Client: The target is an HTH luxR-type domain-containing protein from Legionellales, possibly a single domain of it: MTIDHVDNQIIKMIVNGCHVNDIAEDTNKSKRYILYRLSDLKTSFNCKTTPQLIYMLATSGLIK

The starting antibody Fv, numbered sequentially along each chain, is: VH: EVQLVQSGAEVKKPGASVKVSCKASGYTSPSDSLHWVRQAPGQGLEWIGGILPSLDLIKYRQKFQGRVTMTADTSTSTVYMELSSLRSEDTAVYYCARLQYVYIGGQLKLLMGVWGQGTLVTVSS VL: DVQVTQSPSSLSASVGDRVTITCRSSQSLLPSNGINLLSWYLHKPGKAPQLLIYEASNLHSGVPDRFSGSGSGTDFTLTISSLQPEDFATYYCMQLFDSPFTFGQGTKVEIK

The predicted pose of the binder on its target:
């Protein structure tokens, strides 16, 4: 999976509890695009839910 | 079952660099991150940093920032840690360890249970 | 940074003794999901650290049930109910709550 600057911002914001609408506004992307990237991330990480993805990202110790 | 196999011991002079490899034999998950921990003689364990290759996430402990570089080669399931401008106090056993997530009852459990065998790096004049 | 401090730094014990080691964190290791992010390791010279307990109280696969972990927030305990010859080692707690991940200074368990 290849990630870009928008994906990095999605990751930072979702871990900090931001809503998808706020992420879409901040990244200048559609809500649909943000949901698609989150779905792709969950599939890539074999996560069942967004809270599980957030837990994995936050507990990795690697988010700046 | 996964094992982590590290490159062999190194002897270096002050000012040199060392690059230690850590290869996973067996299945690896995209959610797994690799972390480097060292133990100098007579000292406790010290986290250096980690890498999550699937998301290109890397973080170094501040005291190593500027001297350490971590990279991954996903085609060979290998992570590297390079430490530059070596000093005598960098003499240590360097471990890689895998941070894993295991589903139990629908909940993710976090553990760091798979460790490489260690790589002794000796820095001497 | 989150600091973790172990007590005691060393102890002498006999086979069959009950051993208790404590770990105190400078801040709570309990995130909002209620899971304490503290692990316990056994470490012998020339060997990799061996995970005993993860998430404060979960016994790692293959670890004997004489090992148990307890505690929450800032105060944690590793207990060995009946010390065996293979248990003479140095024990570390490690917090996984926030980076940099940090270890206690270690507790050396020596034969009496």

Consultant: All structures and outcomes here are computed predictions, and none has been checked by experiment.

Client: How do you rate the first candidate, L to D at heavy position 99?

Consultant: Very harmful, the predictions say. Heavy L99 rests against target S60, and with aspartate the antibody cannot be placed reliably on the target. A likely reason is the cost of burying a charge where a nonpolar side chain fits.

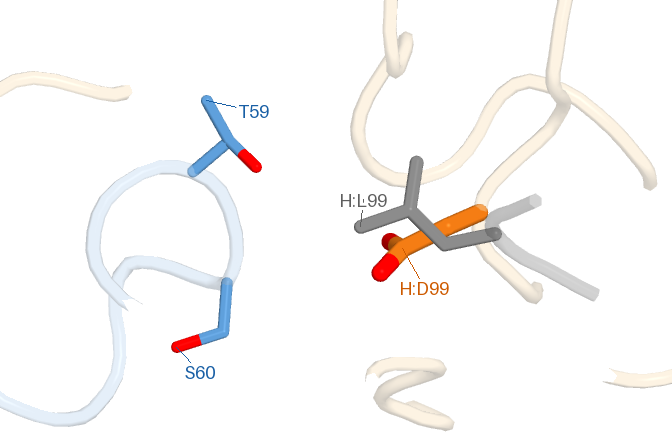
L to D at heavy position 99, with the old side chain gray, the new one orange, and target T59 and S60 blue. Here and below, any dashes link polar atoms that lie close in one sampled model; the text counts only contacts that most of the models share.

Client: With L to D at heavy position 55, does the binder become less sticky toward the target?

Consultant: Yes, it is predicted to be far less sticky. Heavy L55, in CDR-H2, sits in a hydrophobic patch formed by target I3, I11 and F45. Aspartate presumably gives up its surrounding water there for little return, and no dependable complex emerges.

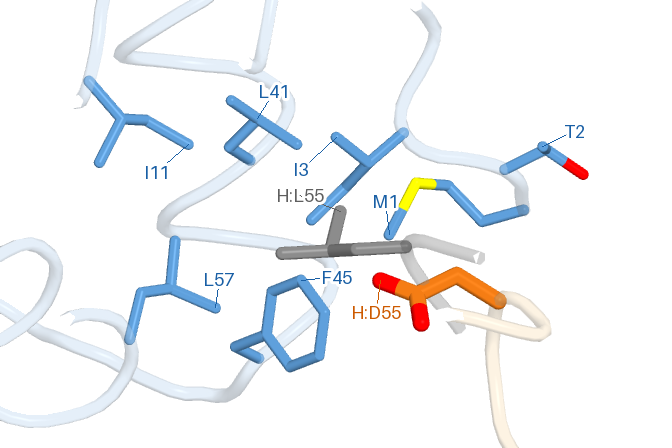
L to D at heavy position 55, among target residues including I3, I11 and F45.

Client: Does binding survive L to V at heavy position 55 plus S to E at light position 99 intact?

Consultant: No, predicted binding weakens greatly, and the pose becomes uncertain. Valine may be too short for the hydrophobic patch, or glutamate may disrupt the hydrogen bond from light S99 to the backbone of target G61. Either or both could be responsible.

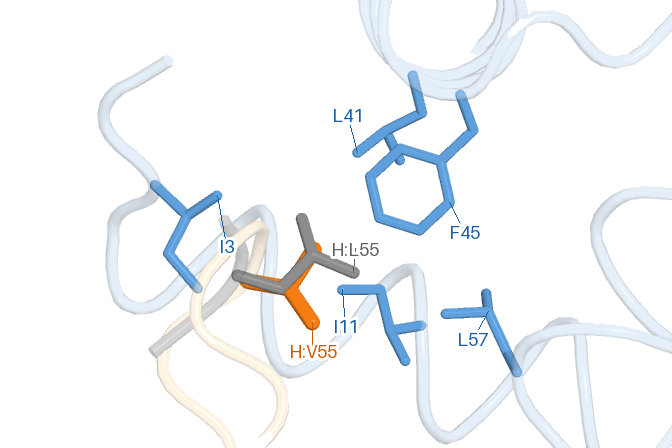
L to V at heavy position 55, overlaid on the earlier pose, with target I3, I11, L41, F45 and L57.

Client: True or false: with L to Y at heavy position 57, the binder no longer binds as well as the incumbent.

Consultant: False; it is predicted to bind better and becomes the incumbent. The CDR-H2 leucine touches only target I63. Tyrosine keeps that contact, reaches target I11 and N8, and hydrogen-bonds to N8. A ring with a polar tip seems to suit this edge of the hydrophobic patch.

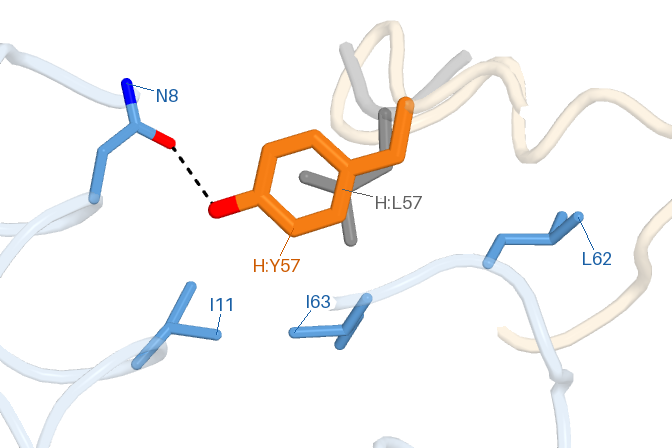
L to Y at heavy position 57, beside target N8, I11, L62 and I63.

Client: Would skipping P to Q at heavy position 30 with Y to R at heavy position 57 mean missing a better binder?

Consultant: No, drop it; computed binding declines. Heavy Q30 keeps proline's contact with target F45 and adds a hydrogen bond to target S44, but heavy R57 retains only target I63. Losing the ring may outweigh the new bond, though the substitutions are not separated.

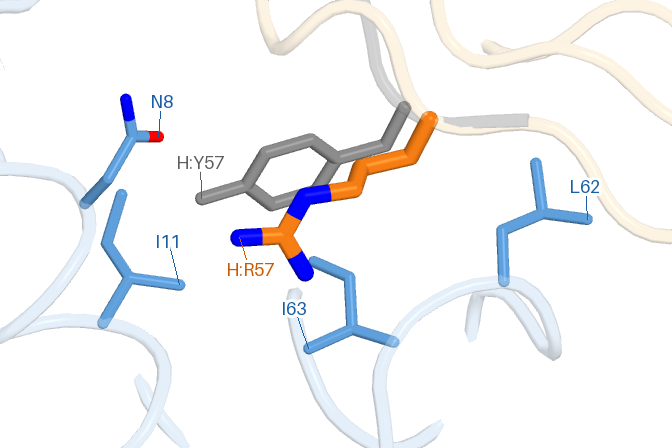
Y to R at heavy position 57, beside target N8, I11, L62 and I63.

Client: What happens to binding with Y to T at heavy position 101?

Consultant: It is expected to deteriorate. Heavy Y101, in CDR-H3, lies against target M56 and hydrogen-bonds to target T59 and the backbone of M56 and S60. Threonine, apparently too short, only grazes M56 and T59. Neighbouring contacts also shift, with heavy Y57 losing its bond to target N8.

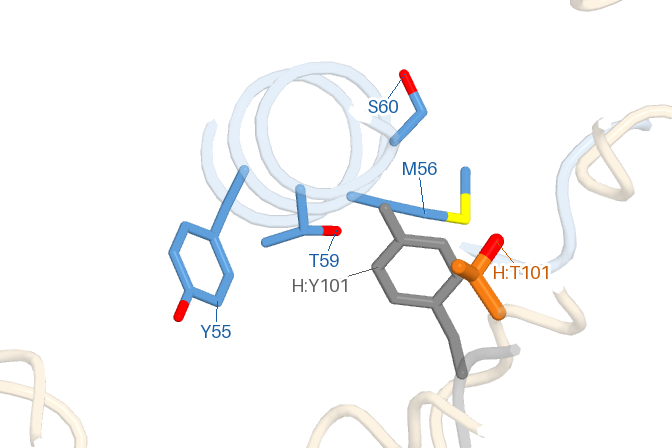
Y to T at heavy position 101, with target Y55, M56, T59 and S60.

Client: Rate L to Q at heavy position 110 together with F to W at light position 101.

Consultant: Beneficial, by prediction, and both pass into the incumbent. Heavy Q110 replaces leucine's nonpolar contact with target T59 with a hydrogen bond to its backbone. Light W101, in CDR-L3, covers target S60 as well as the G61 that phenylalanine touches. Heavy Y101 and Y103 also gain bonds to the target backbone, at T59 and K48 respectively. The credit belongs to the pair.

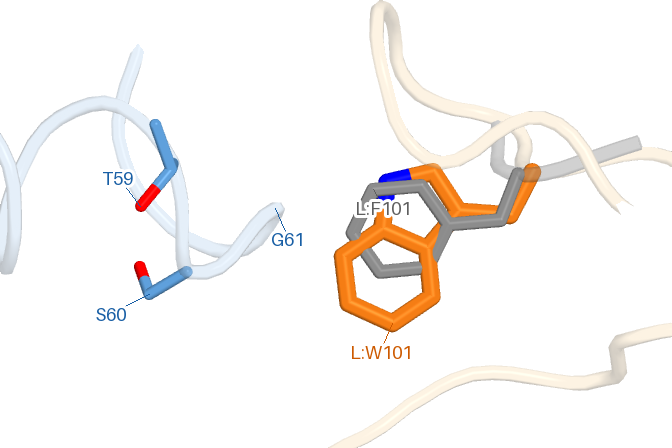
F to W at light position 101, with target T59, S60 and G61.

Client: Does Y to R at heavy position 101 make the binder less sticky?

Consultant: Yes, far less in the predictions. Arginine keeps the hydrogen bonds to target M56 and T59, but loses the bond to the S60 backbone and the contact with target Y55. Heavy Y57 also leaves target N8. These losses hardly explain so large a drop; partly burying a charge may contribute.

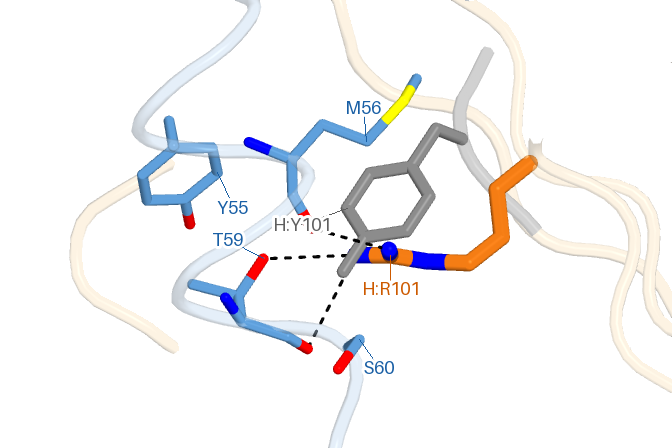
Y to R at heavy position 101, with target Y55, M56, T59 and S60.

Client: Does binding come through E to V at light position 55 intact?

Consultant: No, modelled binding weakens. Light E55, in CDR-L2, hydrogen-bonds to target Y55, whereas valine makes no lasting contact. Heavy Q110 and light N33 pick up that tyrosine, but apparently cannot compensate, and heavy Y57 loses target N8.

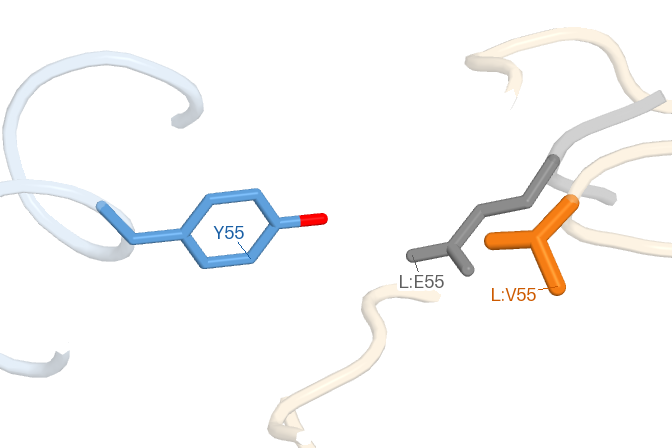
E to V at light position 55, with target Y55.

Client: True or false: with Q to M at heavy position 110 and W to F at light position 101, binding falls below the incumbent's.

Consultant: True, it is predicted to bind less well. Methionine lies against target Y55 and T59 but lacks glutamine's bond to the T59 backbone, while phenylalanine keeps target G61 and gives up S60. Either loss could matter.

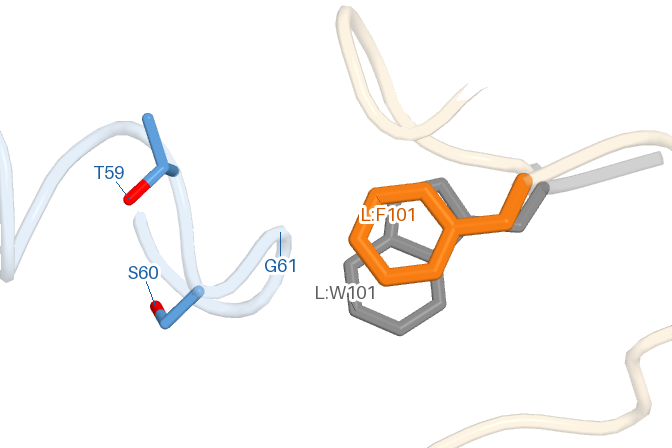
W to F at light position 101, with target T59, S60 and G61.

Client: If I drop L to I at heavy position 34 with Y to W at heavy position 101, do I miss a better binder?

Consultant: No, expected binding declines. Neither side chain at heavy position 34 steadily touches the target. Heavy W101 still lies against target Y55 and M56 but makes none of tyrosine's hydrogen bonds. That suggests the hydroxyl matters, although an indirect effect of heavy I34 remains possible.

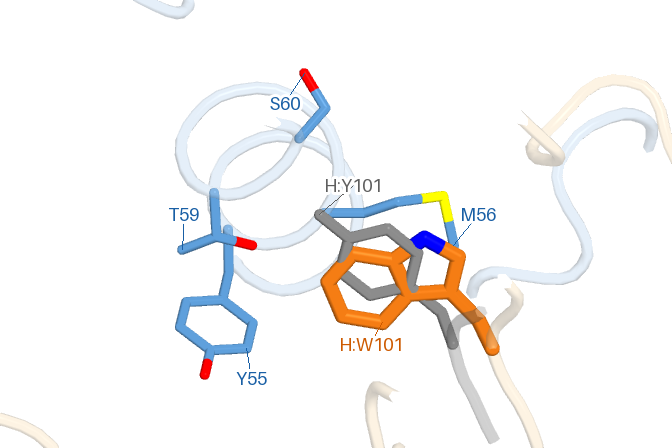
Y to W at heavy position 101, with target Y55, M56, T59 and S60.

Client: What happens when the binder carries S to K at heavy position 54 and Q to M at heavy position 110?

Consultant: Predicted binding deteriorates. Lysine keeps serine's contact with target F45 and adds a bond to the backbone of target M1. However, heavy positions 110 and 101 both lose their bonds to the target T59 backbone. This recurring loss casts suspicion on methionine without isolating it.

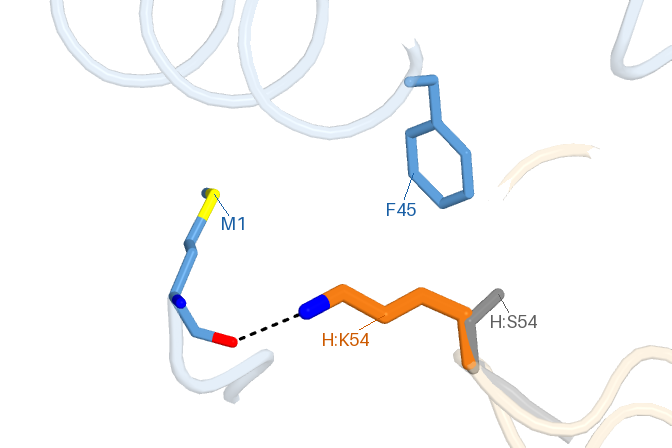
S to K at heavy position 54, with target M1 and F45.

Client: Rate Y to H at heavy position 103.

Consultant: Neutral, as modelled, so the incumbent stays. Histidine keeps the bond to the target N46 backbone and the contact with target K48, but loses target Q52 and the K48 backbone bond. Those extra interactions of tyrosine seem to add little.

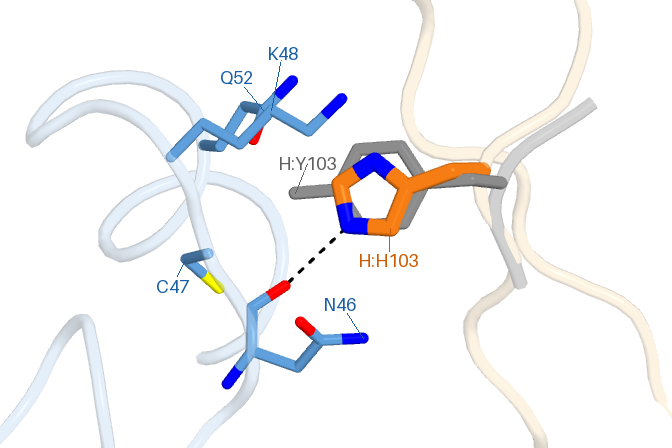
Y to H at heavy position 103, with target N46, C47, K48 and Q52.

Client: With P to L at light position 31 and L to M at light position 37, does the binder become less sticky?

Consultant: No, it is predicted to become stickier, and this candidate takes over as incumbent. In CDR-L1, light L31 reaches target Y55 where proline has no stable contact, and light M37 touches target T59 as leucine does. Added nonpolar cover on the Y55 ring plausibly helps, even as heavy Y101 loses its bond to the T59 backbone, but neither substitution appears alone.

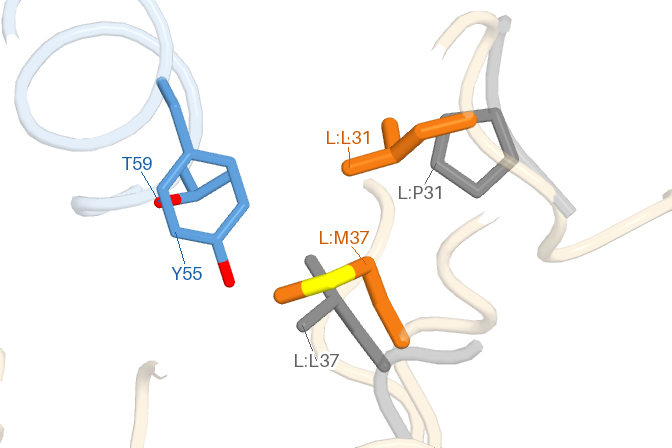
P to L at light position 31 and L to M at light position 37, with target Y55 and T59.

Client: Does binding survive K to I at heavy position 59 with Y to D at heavy position 101?

Consultant: No, computed binding weakens sharply, leaving no trustworthy pose. In the incumbent, heavy K59 leans on target L62, and heavy Y101 engages target Y55, M56, T59 and S60. Trading that ring for a short, charged side chain is a likely cause, though isoleucine may contribute.

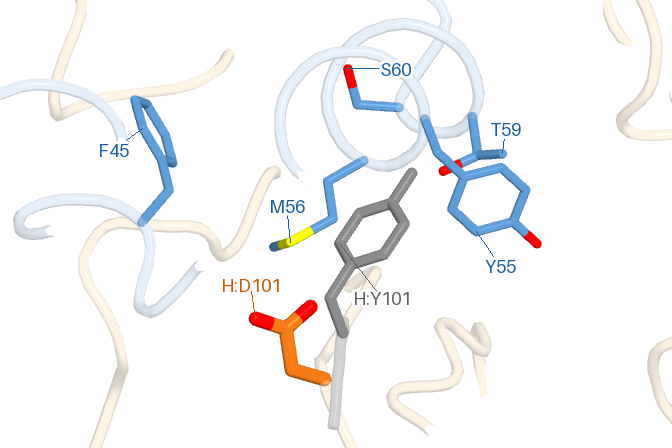
Y to D at heavy position 101, with target F45, Y55, M56, T59 and S60.

Client: True or false: Y to I at heavy position 57 with L to M at heavy position 108 binds less well than the incumbent.

Consultant: True, according to the predictions. Isoleucine touches target L62 and I63 but gives up tyrosine's reach to target N8 and I11. Methionine keeps leucine's contacts with target Q52 and Y55, so heavy position 57 looks the likelier cause, though heavy Y103 also loses target K48.

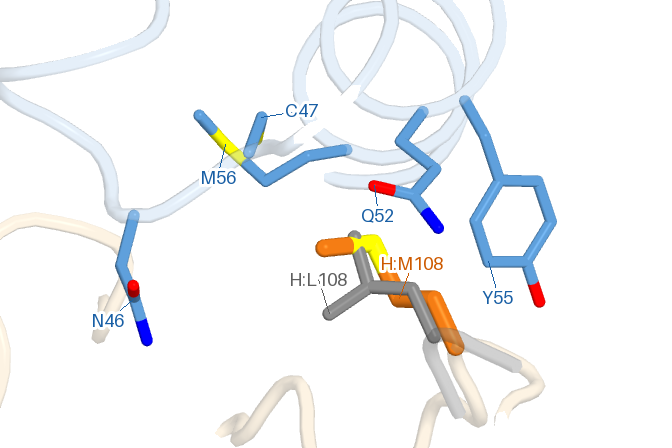
L to M at heavy position 108, with target N46, C47, Q52, Y55 and M56.

Client: Would leaving out L to K at heavy position 55 with Y to Q at heavy position 103 cost me a better binder?

Consultant: No, predicted binding declines. Lysine keeps target F45 but loses target I3 and I11. Glutamine preserves tyrosine's bonds to target Q52 and the N46 backbone, though not to the K48 backbone. Since heavy position 103 tolerates histidine, poorer filling of the hydrophobic patch is the more plausible explanation.

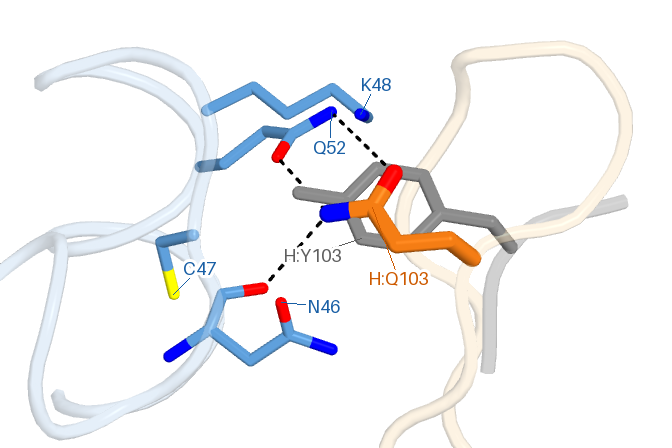
Y to Q at heavy position 103, with target N46, C47, K48 and Q52.

Client: Which design is best overall?

Consultant: The incumbent, which carries L to Y at heavy position 57, L to Q at heavy position 110, P to L at light position 31, L to M at light position 37 and F to W at light position 101. It is predicted to bind far better than the start, with a confidently modelled interface.

Its sequence is: VH: EVQLVQSGAEVKKPGASVKVSCKASGYTSPSDSLHWVRQAPGQGLEWIGGILPSLDYIKYRQKFQGRVTMTADTSTSTVYMELSSLRSEDTAVYYCARLQYVYIGGQLKQLMGVWGQGTLVTVSS VL: DVQVTQSPSSLSASVGDRVTITCRSSQSLLLSNGINMLSWYLHKPGKAPQLLIYEASNLHSGVPDRFSGSGSGTDFTLTISSLQPEDFATYYCMQLFDSPWTFGQGTKVEIK

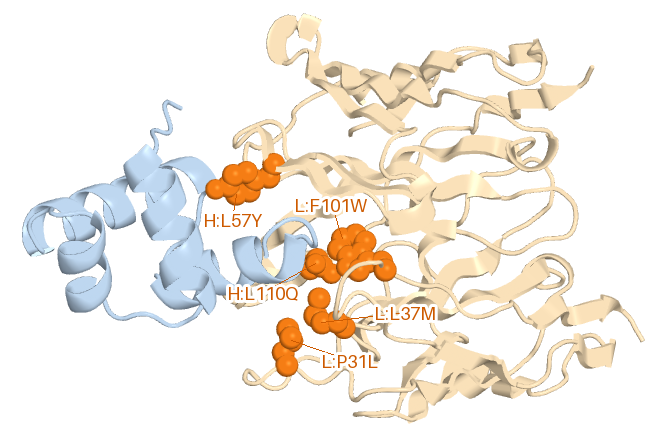
The final complex, with the target pale blue, the binder pale orange, and side chains that differ from the start as orange spheres.

Client: What does this target want from a binder?

Consultant: The predictions favor leucine at heavy position 55 against target I3, I11 and F45, with tyrosine at heavy position 57 extending to target N8. Around target M56 through G61, they favor leucine at heavy position 99 and tyrosine at heavy position 101, which offers both a ring and a hydroxyl. Glutamine at heavy position 110, bonding to target T59, is favored jointly with a broad tryptophan at light position 101.

Target Y55 appears to want a polar partner, light E55, plus nonpolar cover from light L31, which is favored together with light M37. Heavy position 103 is more forgiving and accepts histidine.

The predictions argue against charge at heavy positions 55, 99 and 101, and against giving up the tyrosines at heavy positions 57 and 101. A new hydrogen bond at the rim, as to target S44 or M1, does not appear to make up for losing central contacts.